Student: How does an antibody grip a surface where charged side chains, which favor water, lie beside greasy ones that avoid it? The target is a bacterial B12-binding domain-containing protein.

Its sequence is: MRPLRVLIGTLGLDQHEVGAIAVARQLRDAGMEVVYLGRFNLPPAIVKAAVDETVDVIGLSCHSWEYLYYVDELLGLLRERGLDIPVVLGGSVITAADARALEAKGVAATFGPTTVAEEIPEAIRRLGAARAG

The starting antibody Fv is: VH: QVQLVQSGAEVKKPGASVKVSCKASGYDFDELIMHWVRQAPGQGLEWMGETLIEFDHTTYNEKFKGKATMTRDTSTSTAYMELSSLRSEDTAVYYCTISEYDDYPLRYWGQGTLVTVSS VL: DIVMTQTPLSLSVTPGQPASISCRSSQSLLGSDGENLLEWYLQKPGQSPKLLIYKASNRFSGVPDRFSGSGSGTGFTLKISRVEAEDVGVYYCFQSFTRTFTFGGGTKLEIK

Here is the predicted structure of the unmutated complex.
Amino acid sequence: MRPLRVLIGTLGLDQHEVGAIAVARQLRDAGMEVVYLGRFNLPPAIVKAAVDETVDVIGLSCHSWEYLYYVDELLGLLRERGLDIPVVLGGSVITAADARALEAKGVAATFGPTTVAEEIPEAIRRLGAARAG
Amino acid sequence: QVQLVQSGAEVKKPGASVKVSCKASGYDFDELIMHWVRQAPGQGLEWMGETLIEFDHTTYNEKFKGKATMTRDTSTSTAYMELSSLRSEDTAVYYCTISEYDDYPLRYWGQGTLVTVSS
Amino acid sequence: DIVMTQTPLSLSVTPGQPASISCRSSQSLLGSDGENLLEWYLQKPGQSPKLLIYKASNRFSGVPDRFSGSGSGTGFTLKISRVEAEDVGVYYCFQSFTRTFTFGGGTKLEIK
Repeated sequence: MRPLRVLIGTLGLDQHEVGAIAVARQLRDAGMEVVYLGRFNLPPAIVKAAVDETVDVIGLSCHSWEYLYYVDELLGLLRERGLDIPVVLGGSVITAADARALEAKGVAATFGPTTVAEEIPEAIRRLGAARAG
Repeated sequence: QVQLVQSGAEVKKPGASVKVSCKASGYDFDELIMHWVRQAPGQGLEWMGETLIEFDHTTYNEKFKGKATMTRDTSTSTAYMELSSLRSEDTAVYYCTISEYDDYPLRYWGQGTLVTVSS
Repeated sequence: DIVMTQTPLSLSVTPGQPASISCRSSQSLLGSDGENLLEWYLQKPGQSPKLLIYKASNRFSGVPDRFSGSGSGTGFTLKISRVEAEDVGVYYCFQSFTRTFTFGGGTKLEIK
């Protein structure tokens, strides 16, 4: 059994990597394999990387308001491809109202400005384990 | 003192491959983004791709996918760029250069490696 | 890809006179944090490129104050207030806003 493989990067034209890097390091330290894409990840490139690397979870950092437009595209592309890969979003711009709407659209978890960073690896592990069939 | 030292000039025949090395010193290699830049004779600079060293993730300029392969060895603080199926059009000076996460400028450059492909 | 267009292609300047180089991008380089991800590099004859200006207007360490950058969005300018002989070389603008990162075609500065 290979360790969980998690894709991490910033969504869209977001340039702010500090949070994404911190999460990537936490997941690696927790024994997961991380595919870190860096900044500037548009939905088609995310889906391609997720397929090519056979990732178990897609984790995206959102620090720019345009993330809402890109999330719809990403979920649509995954659906079109028949891919059942949980998507999690983290970022300072995610309001509680946004979190509820995003989960209704199929986002598996959101991590807003009040999330304790140490909770993120455990949540991702649960999502990856639940997906395993 | 930050330094990027590249391997020496290479002369190759068409169809061969070449692997250019770039050894970094003077800082923590894992915190770097290693970029490769091409300059054909008498022409401008062209970004080829970047490797996020800590996570071993490379993003290529689409023009060079399948032509270039960028790798790294963290134990020797050395990045590599390999060109396959060389053609005369691949004759150029190849530079390594670095940036850091969230620090976009290409602050330090290697001395360049001339690769000459001649029949 | 973002196309970076530099003008002029070359210029010849009497020492002590000003010089101005223009760079235009095919789309805005203004990032979400309000900073323009545009850089200027100088490649002196026989040397590797060296960073002059980052984020459109900030001089890199050790760059003389006769160099200044300005502009926002799609239009950018590098100015040299008083050209010196050591300023000879090719100047490149570069966008680090989104992949694929791209250089301008270069502007050759010569001394008259």

Tutor: Every structure here is computed, as is every verdict on binding, and none is measured. HC and LC mark the binder's heavy and light chains, each numbered sequentially. Unprefixed residues are the target's.

Student: HC E54 forms salt bridges with R25 and R28, and HC H57 rests on Y36 and L37. What would you expect from HC E54D with HC H57V?

Tutor: Expect much weaker binding. No reliable bound structure emerges, so contacts cannot say which substitution is responsible. The starting design stays.

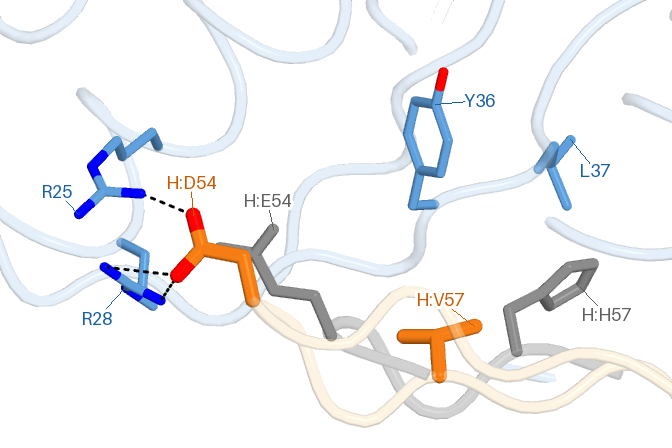
HC E54D and HC H57V are shown near R25, R28, Y36 and L37, with old side chains gray, new ones orange and target residues blue. Here and below, any dashes link polar atoms that lie close in one sampled model; some don't hold up in repeat predictions, and the text doesn't count them.

Student: LC F97 touches L13, and LC R99 hydrogen-bonds to R39's backbone, close to its positive charge. With LC F97V, LC R99E and HC E54D, would binding remain the same?

Tutor: No, it is predicted to increase, and all three carry forward. HC D54 keeps its bridges, LC V97's backbone bonds to Q15, and LC E99 meets F40. New salt bridges join HC E31 to R25 and HC E50 to R39. Removing repulsion near R39 may help, though no substitution is isolated.

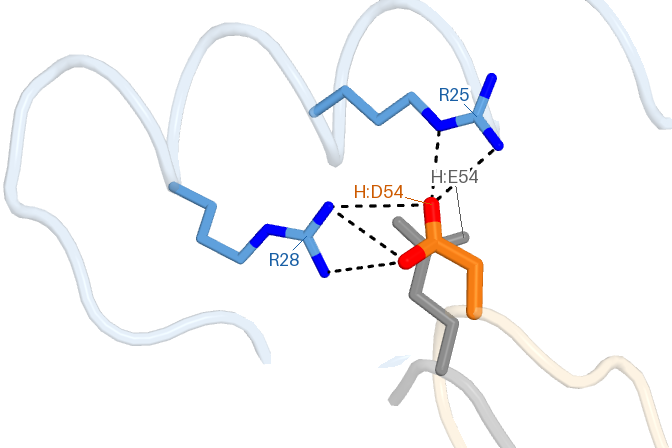
HC E54D is shown with target R25 and R28.

Student: HC E31 now pairs with R25, while LC G31 grazes Q15. How would you describe the impact of HC E31D with LC G31D?

Tutor: Positive, by prediction, making this the best design so far. HC D31 keeps the bridge and LC D31 lies against H16, although LC S32 loses its bonds to Q15 and LC D33 leaves H16. The shorter acid, the added side chain or both may fit better.

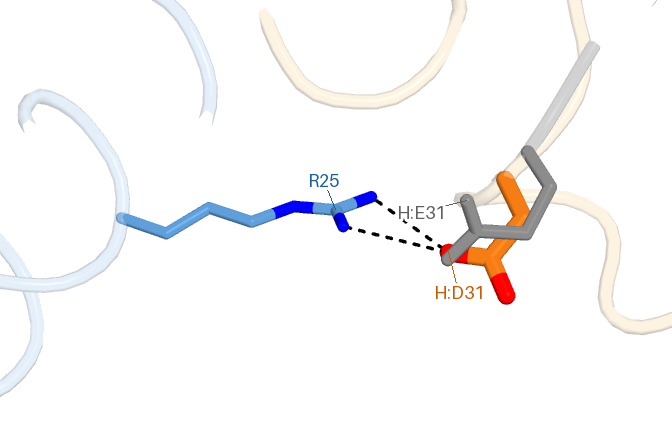
HC E31D is shown with target R25.

Student: HC M34 has no lasting contact, HC H57 covers Y36, L37 and G38, and LC E99 touches F40. What would you expect from HC M34L, HC H57Y and LC E99N?

Tutor: Expect far weaker binding, with no dependable pose. Tyrosine may be too bulky for the histidine's place, but the three effects cannot be separated.

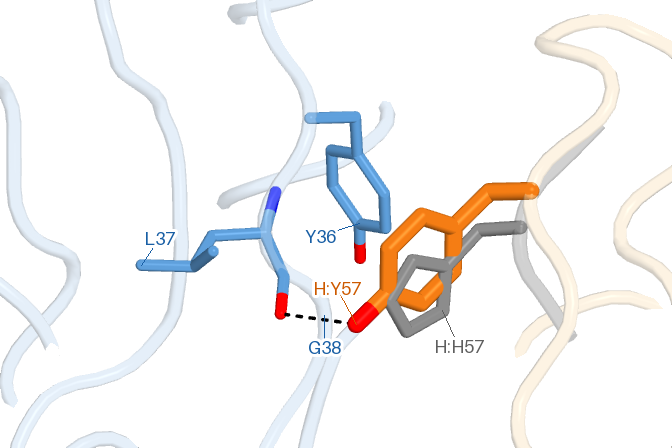
HC H57Y is shown with target Y36, L37 and G38.

Student: HC D102 touches H16 and V18 and bonds to the backbone of E17 and V18. LC E99 sits on F40. Would binding stay the same with HC D102H and LC E99V?

Tutor: No, predicted binding decreases. LC V99 still meets F40, but HC H102 keeps only its contact with V18, and HC Y104 loses its bond to Q15's backbone. Lost hydrogen bonds or lost negative charge could explain it.

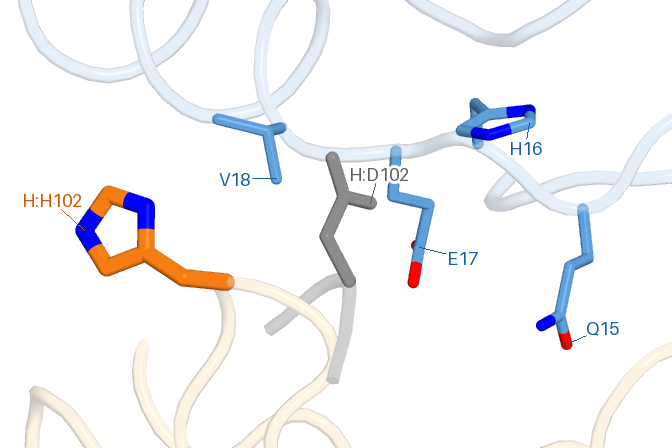
HC D102H is shown with target Q15, H16, E17 and V18.

Student: HC F55 nestles among A24, R25, R28, V34 and Y36. HC Y101 lies on I21 and R25, hydrogen-bonding to the latter. What is the impact of HC F55Y with HC Y101D?

Tutor: Strongly negative in the prediction, which finds no trustworthy complex. Adding a hydroxyl in a snug spot and removing an aromatic ring could each be costly.

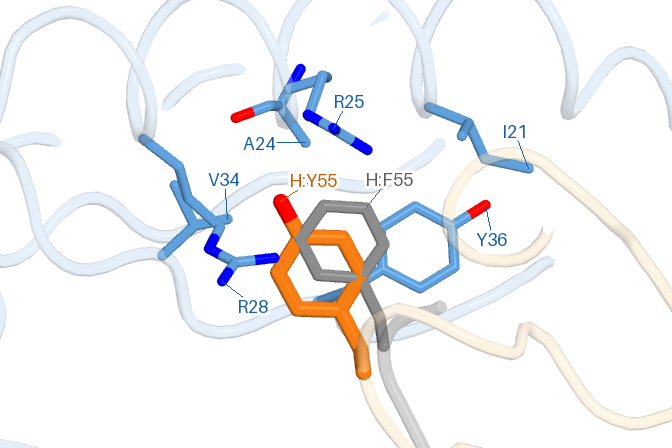
HC F55Y is shown with target I21, A24, R25, R28, V34 and Y36.

Student: Neither HC P105 nor LC S96 holds a steady contact now. What would you expect from HC P105A with LC S96T?

Tutor: Expect stronger binding, and both are kept. HC A105 stays clear of the target, and LC T96 only brushes Q15. HC Y104 gains a hydrogen bond to E17 and the backbones of LC T98 and LC E99 bond to R39, while HC D102 loses its backbone partners. The benefit may be indirect, through loops settling differently.

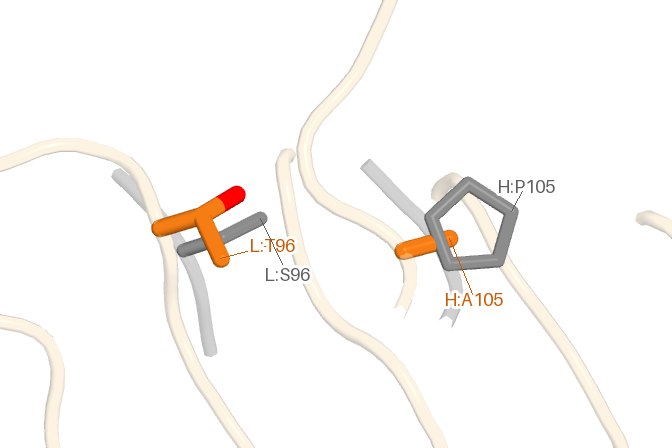
LC S96T and HC P105A are shown with no target residue close enough to draw.

Student: HC T59 skims R39, to which LC T98's backbone bonds. If HC T59S and LC T98I were the only differences from the best design so far, would binding remain the same?

Tutor: No, it is predicted to decrease. HC S59 loses touch, LC I98 grazes F40, and the light chain's backbone bonds to R39 go. A new salt bridge from LC E99 to R39 apparently does not compensate.

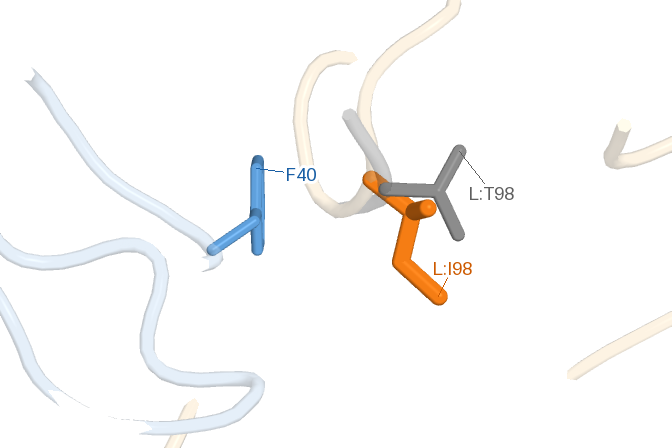
LC T98I is shown with target F40.

Student: HC E50 bridges to R39 but sits near the like-charged E17, and HC Y101 engages I21 and R25. How would you describe the impact of HC E50Q with HC Y101W?

Tutor: Negligible, as computed, so neither is adopted. HC Q50 only brushes E17 and R39, while HC W101 keeps the packing without the hydrogen bond. Losing an attraction and a repulsion together may roughly cancel.

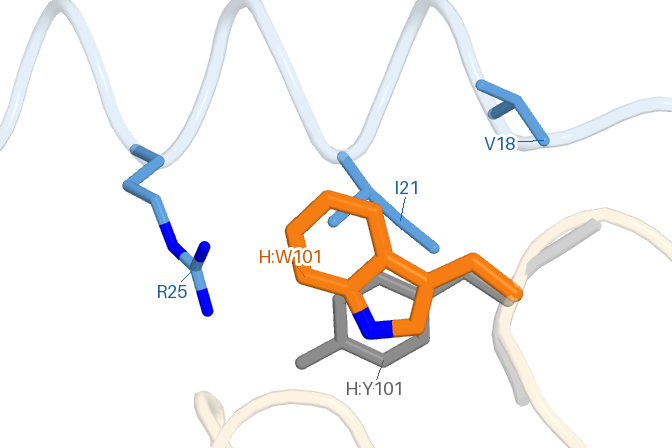
HC Y101W is shown with target V18, I21 and R25.

Student: HC F55 still sits between the helix bearing A24 and the strand bearing Y36, and LC T98 bonds to R39. What would you expect from HC F55Y with LC T98S?

Tutor: Expect much weaker binding. Yet LC S98 keeps its backbone bond, and HC Y55 keeps its packing and adds bonds to the backbone of A24 and R25. HC D54 loses a backbone bond to R28, which hardly explains so large a drop. Both designs with HC F55Y fare badly, suggesting the hydroxyl is costly to bury.

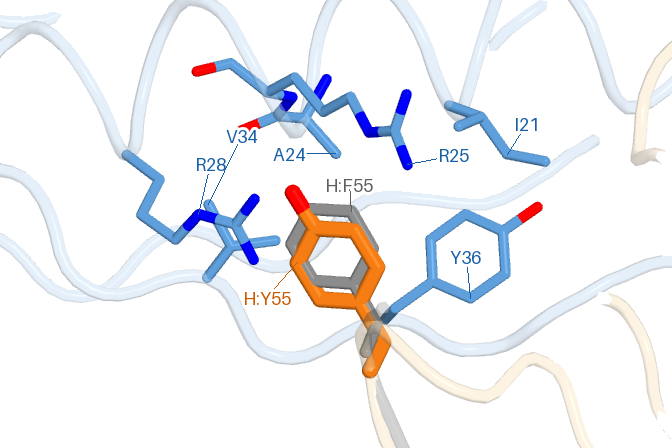
HC F55Y is shown amid target I21, A24, R25, R28, V34 and Y36.

Student: HC T59 just reaches R39, and LC V97 now only skims Q15 and F40. Would binding remain the same with HC T59Q and LC V97S?

Tutor: Yes, roughly, in the prediction, and neither is kept. The same faint contacts persist, so these side chains probably contribute little.

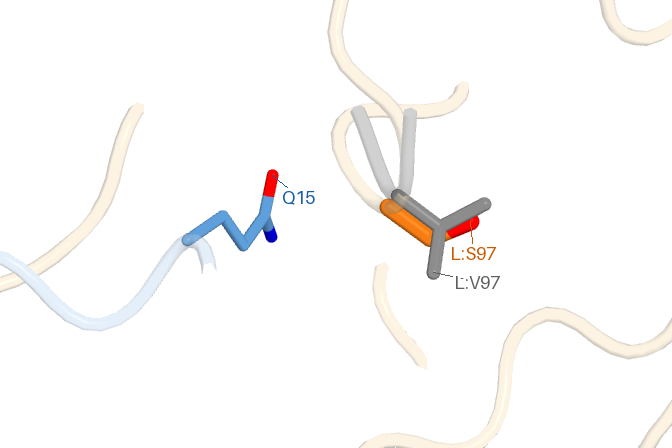
LC V97S is shown with target Q15.

Student: HC L32 makes no stable contact, and LC F101 leans on R39. What is the impact of HC L32I with LC F101M?

Tutor: Positive, as modelled, and both carry forward. HC I32 remains out of contact and LC M101 scarcely meets R39, but HC Y104 now presses against E17 and R39. That repacking may outweigh the loss of its bond to Q15 and of the light chain's backbone bonds to R39.

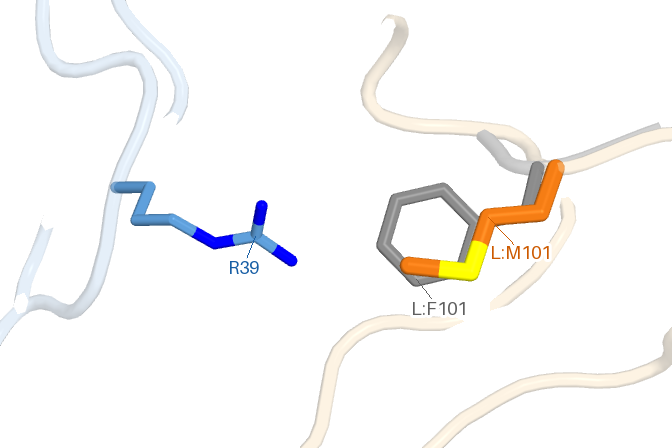
LC F101M is shown with target R39.

Student: HC H57 lies along Y36, L37 and G38, bonding to the backbone of Y36 and L37. HC R107 has no regular target partner. What would you expect from HC H57V with HC R107D?

Tutor: Expect weaker binding. HC V57 touches only Y36, and HC D107 finds no partner either. Valine's side chain cannot hydrogen-bond to that backbone, a plausible cause, although the charge reversal may also matter.

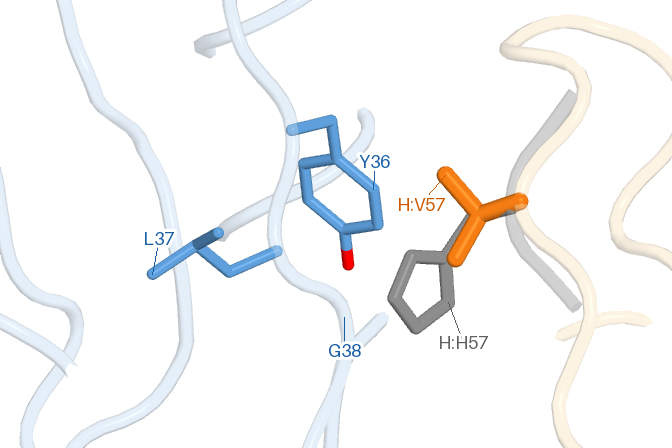
HC H57V is shown with target Y36, L37 and G38.

Student: HC H57 holds that same stretch, while HC Y104 bonds to E17 and rests on E17 and R39. Would binding stay the same with HC H57R and HC Y104L?

Tutor: No, predicted binding falls sharply. HC R57 still touches Y36 and L37 but bonds only to L37's backbone. HC L104 loses E17 and merely grazes R39. Leucine lacks both the ring and the hydroxyl, so both positions probably suffer.

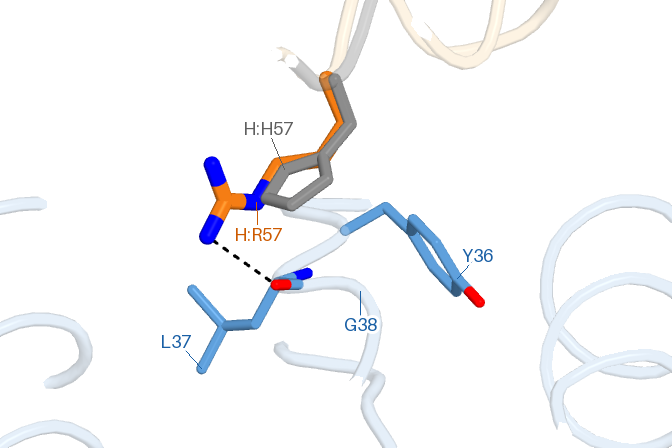
HC H57R is shown with target Y36, L37 and G38.

Student: Neither HC D28 nor LC L30 consistently touches the target. How would you describe the impact of HC D28N with LC L30V?

Tutor: Negligible, by prediction, so the best design so far stands. LC S32 gains a bond to H16, but the new residues remain off the interface, which likely explains the tolerance.

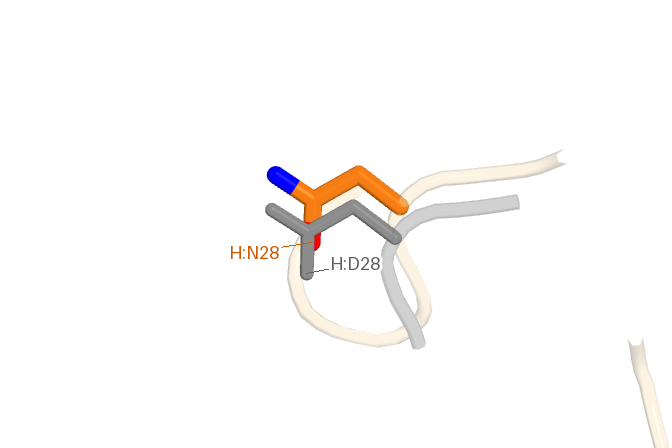
HC D28N is shown with no target residue near enough to draw.

Student: HC L52 sits against I21 and Y36, and LC D31 touches and hydrogen-bonds to H16. What would you expect from HC L52R with LC D31H?

Tutor: Expect far weaker binding. HC R52 bridges to E17 but leaves I21 and approaches the positive R39, while HC H57 loses its bond to Y36. LC H31 still touches H16 but bonds to Q15 instead. A charge on this greasy patch may cost more than its salt bridge repays.

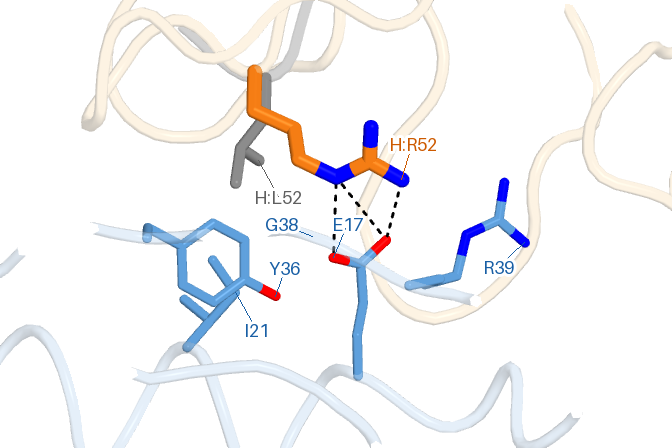
HC L52R is shown with target E17, I21, Y36, G38 and R39.

Student: HC D31 pairs with R25, and HC H57 bonds to the backbone of Y36 and L37. With HC D31V and HC H57Y, would binding remain the same?

Tutor: No, a large decrease is predicted. HC V31 only brushes R25, and HC Y57 keeps the packing but loses the bond to Y36. The missing salt bridge and hydrogen bond may both contribute.

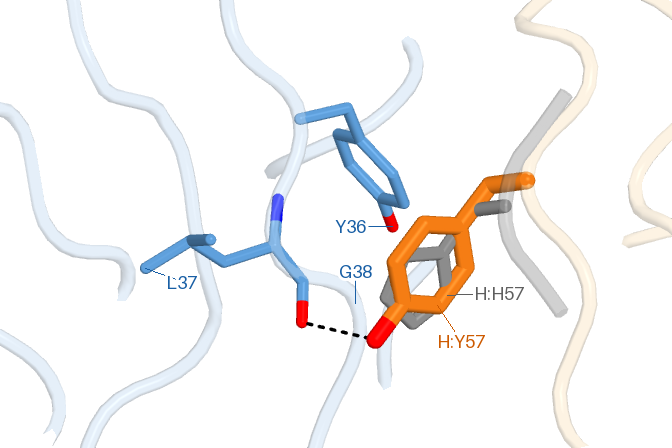
HC H57Y is shown beside target Y36, L37 and G38.

Student: Which design comes out best overall?

Tutor: The one combining HC E31D, HC L32I, HC E54D and HC P105A with LC G31D, LC S96T, LC F97V, LC R99E and LC F101M. It is predicted to bind far better than the start, with a confidently modelled interface.

Its sequence is: VH: QVQLVQSGAEVKKPGASVKVSCKASGYDFDDIIMHWVRQAPGQGLEWMGETLIDFDHTTYNEKFKGKATMTRDTSTSTAYMELSSLRSEDTAVYYCTISEYDDYALRYWGQGTLVTVSS VL: DIVMTQTPLSLSVTPGQPASISCRSSQSLLDSDGENLLEWYLQKPGQSPKLLIYKASNRFSGVPDRFSGSGSGTGFTLKISRVEAEDVGVYYCFQTVTETMTFGGGTKLEIK

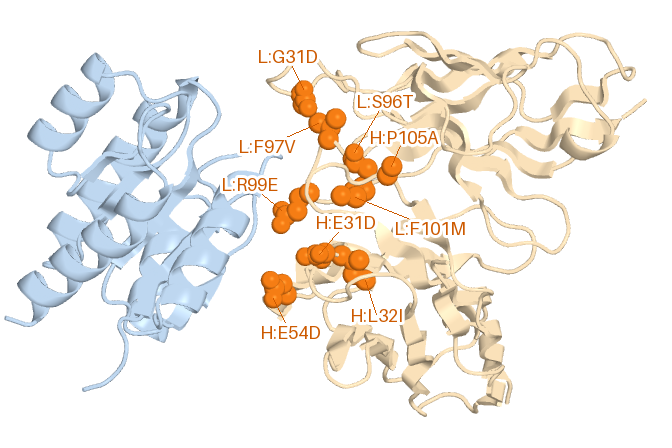
The whole final complex is shown with the target pale blue, the binder pale orange and side chains that differ from the start as orange spheres.

Student: What does this target want from a binder?

Tutor: The predictions favor acids facing its arginines: aspartates at HC 31 and HC 54 for R25, the latter also serving R28. HC E50 pairs with R39, though glutamine appears tolerated. Beside these charges, they favor nonpolar HC L52 and HC F55 around Y36, and an aromatic ring at HC 101 over I21 and R25.

They also favor residues that both pack and hydrogen-bond: HC H57 along Y36 and L37, HC Y104 at E17 and R39, and LC D31 at H16. The best design has glutamate at LC 99, against F40, in place of an arginine near R39.

Substitutions come in groups here, so individual blame is an inference. Still, the predictions argue against replacing HC H57 with valine, tyrosine or arginine, adding a hydroxyl to HC F55, putting arginine at HC 52, or removing the rings at HC 101 and HC 104. A new hydrogen bond or salt bridge alone does not ensure better predicted binding.